Engineer: The residue that most marks out this site is an arginine on one of the target's strands. The target is uL24, a protein of the large ribosomal subunit, here from a candidate bacterial phylum, and the binder is a helical miniprotein of 91 residues. These are the sequences we start from.
Target, uL24: MRIKKGDNVRVMTGKDKGKEGKVARAMPSRGFVVIEGINVFKKHARPKRQGEKGEIIDVVRPLPASNVRILCPACGPTRIAMKMDGKNKSRICRKCGKAL
Binder, starting design: HIVLRQAERLLNMLQNGDSEDDVKSLIYRYYLQLLKSDEQDEDSDAFYMLIYRLIMILDDAEKNGGYTEETVQRLIEAIEEFKREFDERHQ

Predicted starting complex, target first:
Amino acid sequence: MRIKKGDNVRVMTGKDKGKEGKVARAMPSRGFVVIEGINVFKKHARPKRQGEKGEIIDVVRPLPASNVRILCPACGPTRIAMKMDGKNKSRICRKCGKAL
Amino acid sequence: HIVLRQAERLLNMLQNGDSEDDVKSLIYRYYLQLLKSDEQDEDSDAFYMLIYRLIMILDDAEKNGGYTEETVQRLIEAIEEFKREFDERHQ
């Protein structure tokens, strides 16, 4: 999985298709990503004291990494290619070759 | 291994018959801690998936007749599965 925490991505399939967000968590061992503000549902935590407002917790459903694409500043949604620079690998946009 | 200790704490609460509210509070506390953590590895990813699954079980119970003994058993089974997978990774 080449998507990393902090990447801007677009959801390419499902009910959230077309939505964009920042990757909050990438889980390579599971093949899932968590994207800020996407696929969210709310849970009410019970108030600790009578009369206090309960806490609302935003629960984000993990999405398969295959359902999202990284956003290239020039090209929009793109696939990641790997550029070899000696021993180092870097991620580049498959369409334009810019660093991602 | 902190995620193993956290999973065992949840398991102990369920086995001791702790209240629904206490169980929920700890699950949500762990979820929020996972969101804030800068440290991430295969174990914490597995724990994230466990916590998400526990929240889904609680959500299902809320929609289908409430928190019952069946709900408690489903939570226990999920945690036990996580522990078995954890043990297999750390043989």
What does the binder do around that arginine, and how far can we trust the picture?

Analyst: The structures and the outcomes are all computed; nobody has checked any of these effects at the bench. In the model, the target's Arg25 meets the start of binder helix 3. Asp45 forms a salt bridge with it, Ser44 hydrogen-bonds to it, and Gln40, in the loop just before, packs against it. Further along, binder Tyr28, Tyr31 and Leu32 on helix 2 cover the target's Ile57, while Tyr48, Met49 and Tyr52 on helix 3 lie over Met27, Val59 and Pro62.

Engineer: The first step makes four mutations at once: glutamate in place of Asp21 and tyrosine in place of Ser25 on helix 2, then threonine in place of Ser44 and asparagine in place of Asp45 on helix 3. What happens?

Analyst: Predicted binding is essentially unchanged, so the starting design remains the template. Glu21 gains a salt bridge with the target's Arg46, and Tyr25 packs on Lys48. At the arginine, Thr44 loses its predecessor's hydrogen bonds and makes only slight contact. Asn45 gives up the salt bridge but hydrogen-bonds to Arg25 and to the backbone of Ala26. Gains and losses may offset each other, though the four can't be separated.

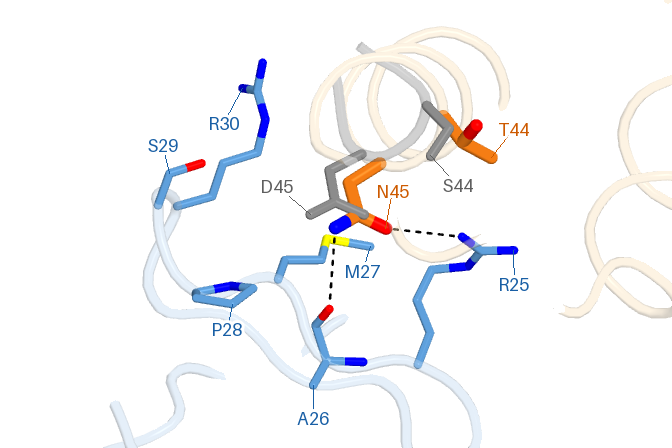
Asparagine in place of Asp45 and threonine in place of Ser44, with the old side chains gray, the new ones orange and the target's residues, including Arg25, Ala26 and Met27, blue. Here and below, any dashes link polar atoms that lie close in one sampled model; the text counts only contacts that most of the models share.

Engineer: Next is a single mutation near the binder's N-terminus, aspartate in place of Val3. Does a site like that matter?

Analyst: It is expected to help, and Asp3 is carried into the template. The contacts don't say why: neither valine nor aspartate reaches the target here. Any benefit would have to be indirect.

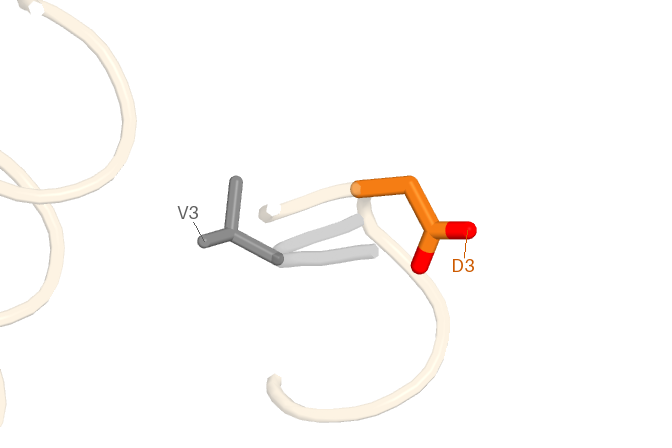
Aspartate in place of Val3, where no target residue is close enough to be drawn.

Engineer: Back to helix 2, with tyrosine in place of Asp21 on its own. Better or worse?

Analyst: Neither; predicted binding is about the same, and the template keeps Asp21. That aspartate forms a salt bridge with the target's Arg46. Tyr21 packs on Arg46, Pro47 and Lys48 instead, and its side chain hydrogen-bonds to the backbone of Pro47, Lys48 and Arg49. One kind of contact seems to stand in for the other, with no net gain.

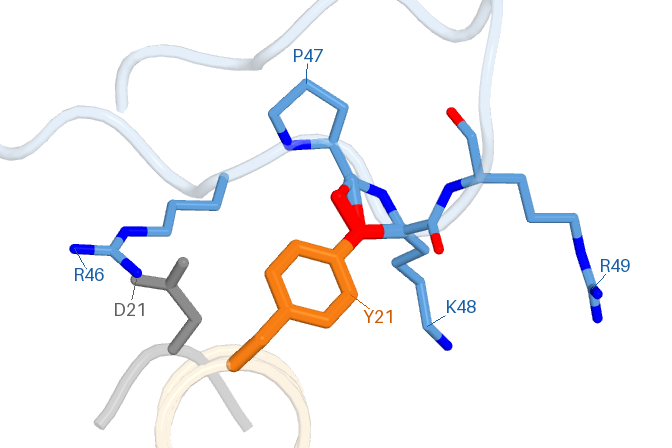
Tyrosine in place of Asp21, beside the target's Arg46, Pro47, Lys48 and Arg49.

Engineer: Now the loop before helix 3: threonine in place of Gln40. How does the smaller side chain do?

Analyst: It is predicted to diminish binding, so Gln40 stays. Glutamine packs on the target's Arg25, and its side chain hydrogen-bonds to the backbone of Ala26. Thr40 only grazes Arg25, Ala26 and Pro28. Nearby residues pick up new polar contacts, including a salt bridge from binder Asp38 to the target's Lys5, but these don't appear to compensate. Threonine is probably too short to do glutamine's job.

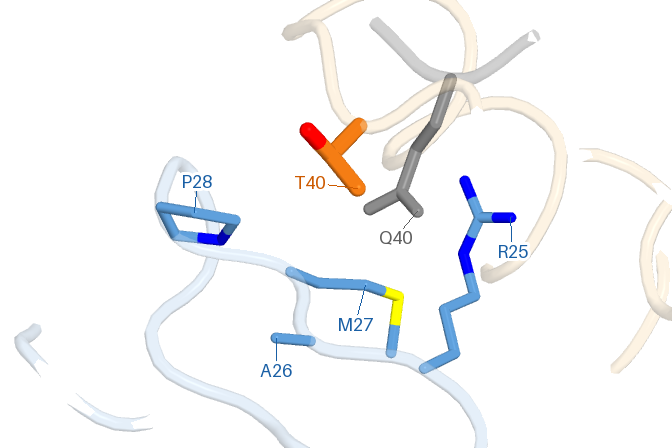
Threonine in place of Gln40, near the target's Arg25, Ala26, Met27 and Pro28.

Engineer: This step changes four positions on helix 3: tyrosine in place of both Glu42 and Ser44, valine in place of Asp45, and tryptophan in place of Tyr48. Can a greasier surface work here?

Analyst: Not by this prediction: binding is reduced by a wide margin, and none of the four is kept. The model finds no placement of this variant reliable enough to read new contacts from. What is at stake is clear from the template, where Ser44 and Asp45 make polar contacts with the target's Arg25, Glu42 packs on Ser29, and Tyr48 packs on Arg25, Met27 and Val34. Swapping polar side chains for bulky or nonpolar ones beside a charged arginine is a likely problem, but no single mutation can be blamed.

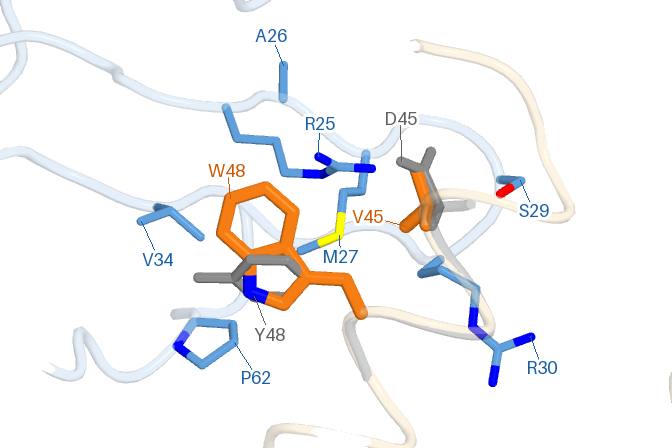
Tryptophan in place of Tyr48 and valine in place of Asp45, laid onto the earlier design's pose, near target residues including Arg25, Met27 and Pro62.

Engineer: If charge suits that arginine, what about glutamate in place of Ser44?

Analyst: This mutation is expected to hurt, and Ser44 stays. Oddly, the contacts look richer: Glu44 forms a salt bridge with the target's Arg25 and packs on it, while the backbone hydrogen bond from position 44 survives. What is lost is the serine side chain's own hydrogen bond. The contacts don't account for the result, which warns against counting salt bridges alone.

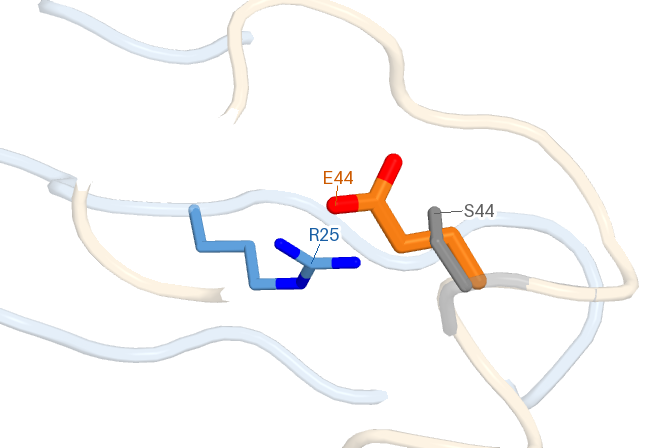
Glutamate in place of Ser44, facing the target's Arg25.

Engineer: Further along helix 3, methionine replaces an aromatic: methionine in place of Tyr52. What does that do?

Analyst: Predicted binding is improved, and Met52 joins the template. Both side chains pack on the same three target residues, Val59, Arg61 and Pro62, so a flexible nonpolar side chain evidently can cover this patch. Elsewhere, Tyr48 gains a side-chain hydrogen bond to the backbone of Val60, while binder Glu62 loses its salt bridge with Lys43. With changes in both directions, the contacts don't settle where the gain comes from.

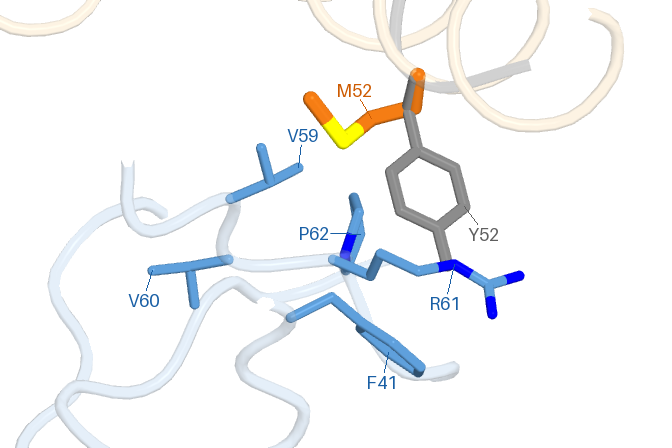
Methionine in place of Tyr52, near the target's Phe41, Val59, Val60, Arg61 and Pro62.

Engineer: Four mutations together now: arginine in place of Ser25 on helix 2, asparagine in place of Gln40 in the loop, and, on helix 3, asparagine in place of Asp45 and glutamate in place of Met56. Where does that leave us?

Analyst: With a new template, since the set is predicted to boost binding and all four are carried forward. Asn40 keeps glutamine's contacts, packing on the target's Arg25 and hydrogen-bonding to the backbone of Ala26. Asn45 trades a salt bridge for a hydrogen bond to Arg25 and another to the backbone of Ala26, and still packs on Met27. Arg25 of the binder touches nothing steadily, and Glu56 only brushes the target's Arg61. Asparagine's ability to hydrogen-bond without a charge may suit this corner, but the credit belongs to the group.

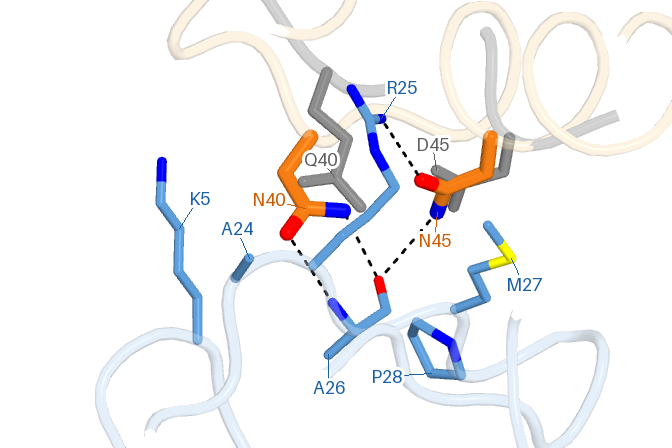
Asparagine in place of Asp45 and of Gln40, near target residues including Lys5, Arg25, Ala26 and Met27.

Engineer: The next step partly turns back: aspartate in place of Asn45 and tyrosine in place of Met52, along with tyrosine in place of Asn40 and methionine in place of Leu35 on helix 2. Does the template tolerate it?

Analyst: No, a large loss is predicted, and the template stands. Tyr40 packs on the target's Lys5 and Arg25 and hydrogen-bonds to Lys5, but no longer bonds to the backbone of Ala26. Asp45 regains its salt bridge with Arg25 and also loses the Ala26 bond. Tyr52 packs just where Met52 did, and position 35 has no steady contact either way. Losing both side-chain bonds to Ala26 may matter, though the mutations aren't tested apart.

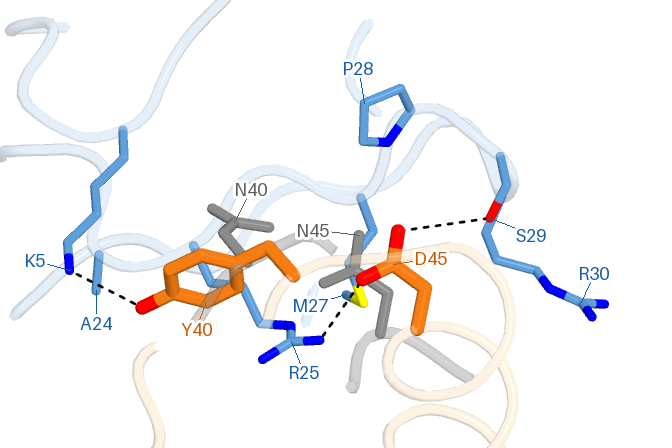
Aspartate in place of Asn45 and tyrosine in place of Asn40, near target residues including Lys5, Arg25, Met27 and Ser29.

Engineer: Asparagine appears at 40 and 45 already. What about asparagine in place of Ser44 too?

Analyst: Predicted binding is reduced, and serine stays. Asn44 still hydrogen-bonds to the target's Arg25, but Asn40 and Asn45 both stop packing on that arginine. The larger side chain may be disturbing its neighbors.

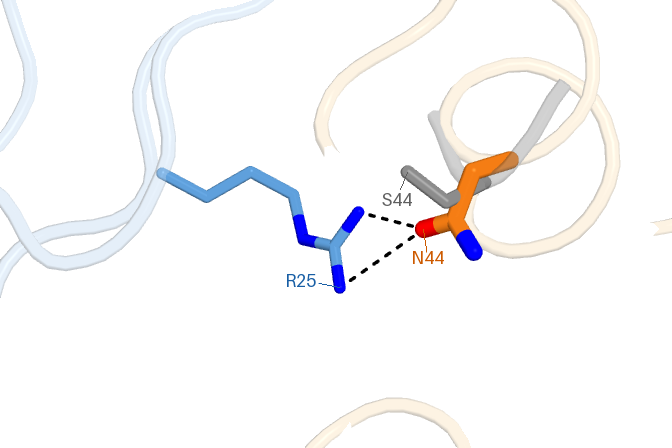
Asparagine in place of Ser44, facing the target's Arg25.

Engineer: Another set of four: glutamine in place of Asp21 and alanine in place of Lys24 on helix 2, lysine in place of Glu42 and proline in place of Asp59 on helix 3. What is the verdict?

Analyst: The combination is expected to hurt, and nothing is kept. Glu42 hydrogen-bonds to the target's Ser29 and forms a salt bridge with Arg30; Lys42 barely reaches Ser29. Asp59 bridges to both Lys43 and Arg61, whereas Pro59 merely packs on Arg46. Two acidic partners for basic target residues disappear, a plausible cause. Positions 21 and 24 have little contact before or after.

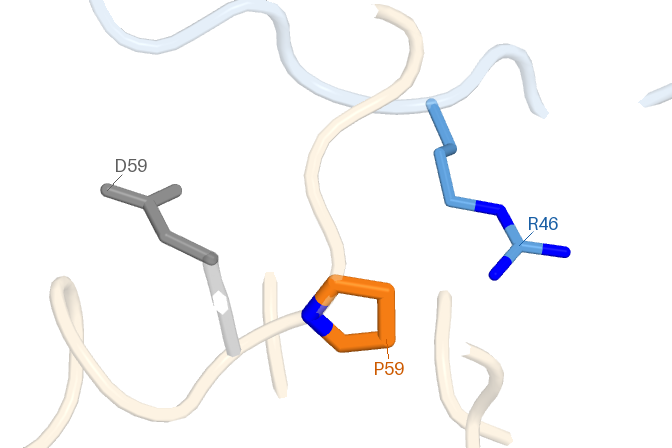
Proline in place of Asp59, with the old binder laid onto the new pose, near the target's Arg46.

Engineer: Now mostly conservative mutations: isoleucine in place of Val23, lysine in place of Leu32 and methionine in place of Leu35 on helix 2, with phenylalanine in place of Tyr48 on helix 3. Do they pass?

Analyst: They don't; together they are predicted to diminish binding, and the template is unchanged. There are gains: Lys32 adds a salt bridge with the target's Glu55 while still packing on Ile57, and Met35 packs on Val60. Phe48 keeps tyrosine's packing on Arg25, Met27, Val34 and Pro62, but without a hydroxyl it cannot hydrogen-bond to the backbone of Val60. That loss may contribute, though the step doesn't isolate it.

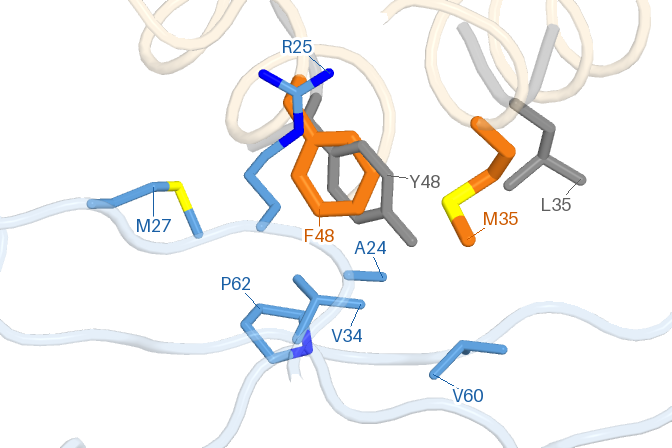
Phenylalanine in place of Tyr48 and methionine in place of Leu35, near target residues including Arg25, Met27, Val34 and Val60.

Engineer: A charge reversal on helix 3, then: arginine in place of Glu56. Does it matter?

Analyst: Hardly; predicted binding is level, and Glu56 stays. Glutamate only brushes the target's Arg61, and Arg56 puts a like charge near it. The contact is probably too slight for the sign of the charge to count for much.

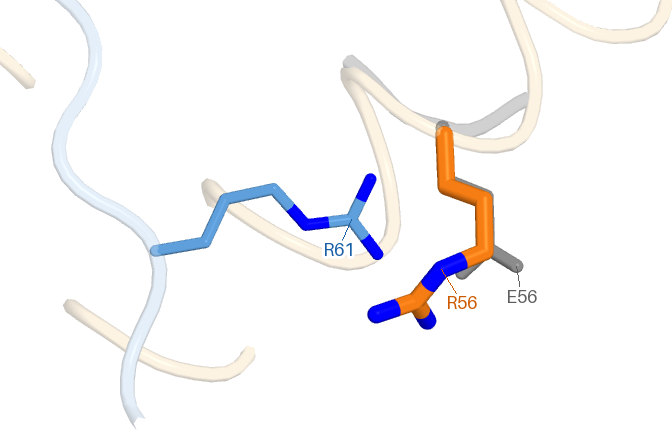
Arginine in place of Glu56, near the target's Arg61.

Engineer: What about tryptophan in place of Asp59, this time alone?

Analyst: It is expected to hurt, so Asp59 remains. Trp59 packs on the target's Phe41 and Lys43 but gives up the salt bridges with Lys43 and Arg61. An acid seems to suit this basic pair better than a large aromatic does.

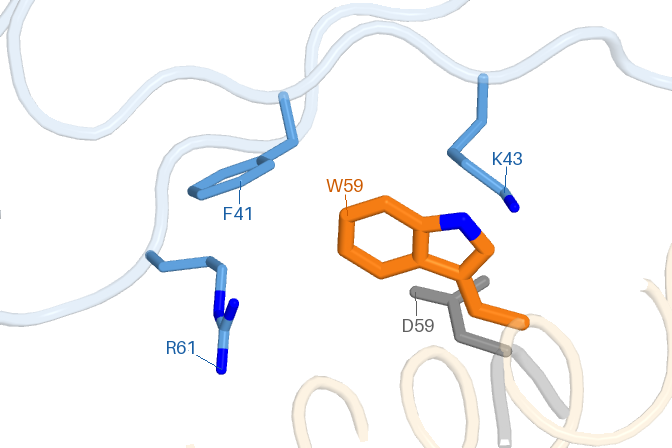
Tryptophan in place of Asp59, near the target's Phe41, Lys43 and Arg61.

Engineer: And methionine in place of Asn45, next to the arginine we began with?

Analyst: Predicted binding drops, and asparagine is retained. Met45 packs on the target's Met27 and Pro28, but the hydrogen bonds to Arg25 and the backbone of Ala26 are gone. Ser44 loses its bond to Arg25 as well, while Asn40 gains one. A nonpolar side chain cannot replace asparagine's polar contacts, which is the likely reason.

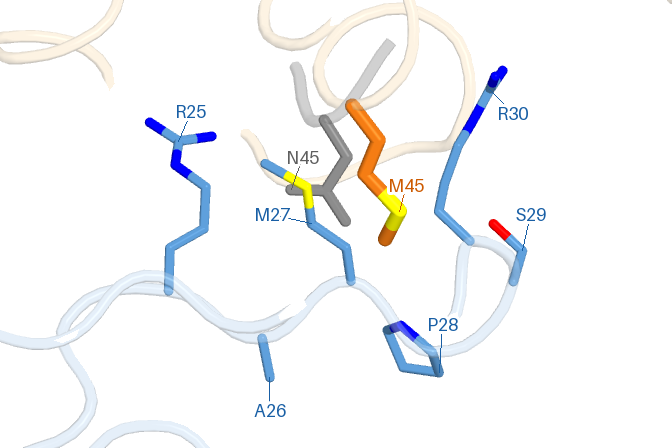
Methionine in place of Asn45, near target residues including Arg25, Ala26, Met27 and Pro28.

Engineer: On helix 4, Arg89 sits near a target arginine. Does asparagine in place of Arg89 relieve anything?

Analyst: Not noticeably: the prediction stays flat, and Arg89 is left in the template. The mutation removes a like charge close to the target's Arg30, and Asn89 makes no steady contact. That repulsion is probably weak at this edge.

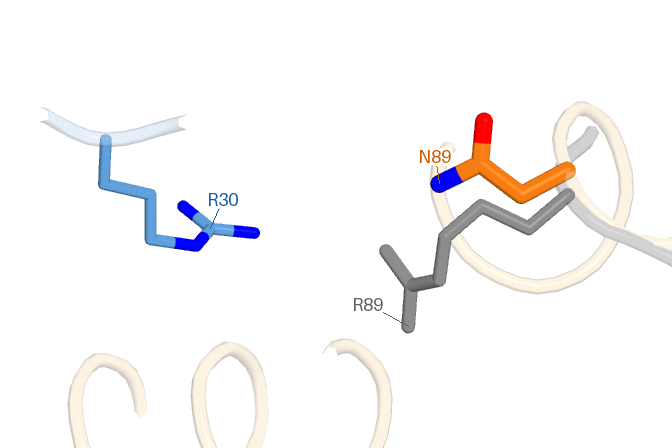
Asparagine in place of Arg89, near the target's Arg30.

Engineer: One more group: alanine in place of Tyr28 on helix 2, aspartate in place of Glu39 in the loop, tyrosine in place of Glu56 on helix 3 and tryptophan in place of Glu85 on helix 4. How does it fare?

Analyst: Badly, with predicted binding far lower, and all four are dropped. Tyr28 packs on the target's Lys43, Ala45 and Ile57; Ala28 scarcely touches Ile57. Asp39 keeps the backbone hydrogen bond to Arg25, and positions 56 and 85 have little contact in either version. Losing the tyrosine's bulk is the most visible damage, but the grouping leaves its share uncertain.

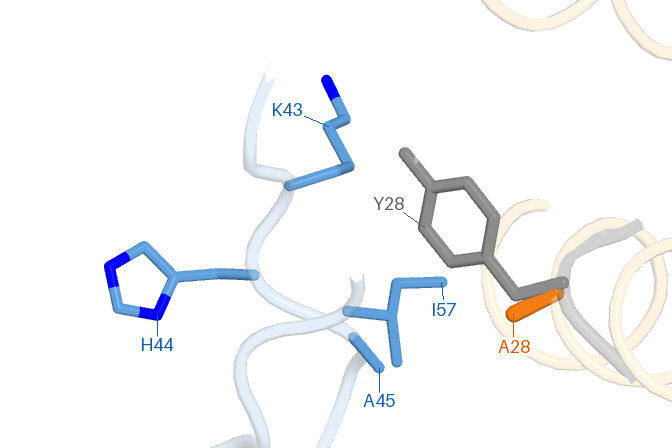
Alanine in place of Tyr28, near the target's Lys43, His44, Ala45 and Ile57.

Engineer: So which design comes out best?

Analyst: The template as it stands, with Asp3, Arg25, Asn40, Asn45, Met52 and Glu56 in place of the original residues. Its predicted improvement over the start is large.
Final binder: HIDLRQAERLLNMLQNGDSEDDVKRLIYRYYLQLLKSDENDEDSNAFYMLIMRLIEILDDAEKNGGYTEETVQRLIEAIEEFKREFDERHQ

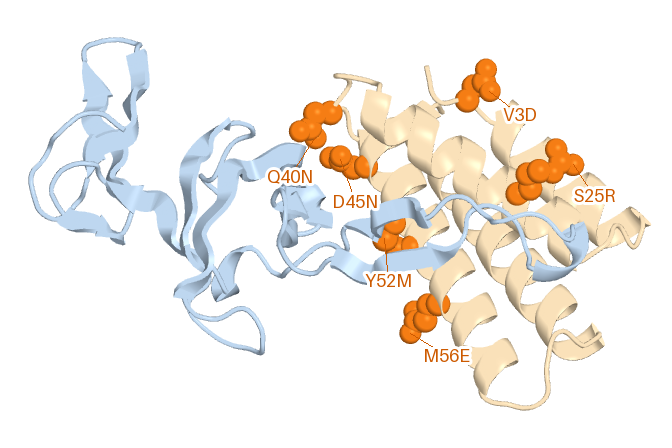
The whole final complex, with the target pale blue, the binder pale orange and the side chains that differ from the start shown as orange spheres.

Engineer: What does this target want from a binder?

Analyst: Around the target's Arg25 and Ala26, the predictions favor compact polar side chains. Position 44 favors serine: glutamate and asparagine each do worse alone, even while touching Arg25. Position 45 favors asparagine over methionine; its edge over aspartate rests on grouped mutations. Position 40 wants a side chain that reaches Ala26's backbone, as glutamine and asparagine do and threonine doesn't.

Over the strands, methionine at 52 is favored over tyrosine. Tyr28 and Tyr48 look worth keeping for their packing, and Tyr48 also for its hydrogen bond to Val60, though both were changed only in groups. Asp59 should stay acidic, opposite Lys43 and Arg61. Glu42 probably should too, near Arg30, with the same caution about grouping.

What to avoid is trading polar contacts at Arg25 for grease, or assuming that an added salt bridge must help. Positions 21, 56 and 89 look forgiving when changed singly, so they offer little leverage. Asp3 is a reminder that a predicted gain can come without any visible contact.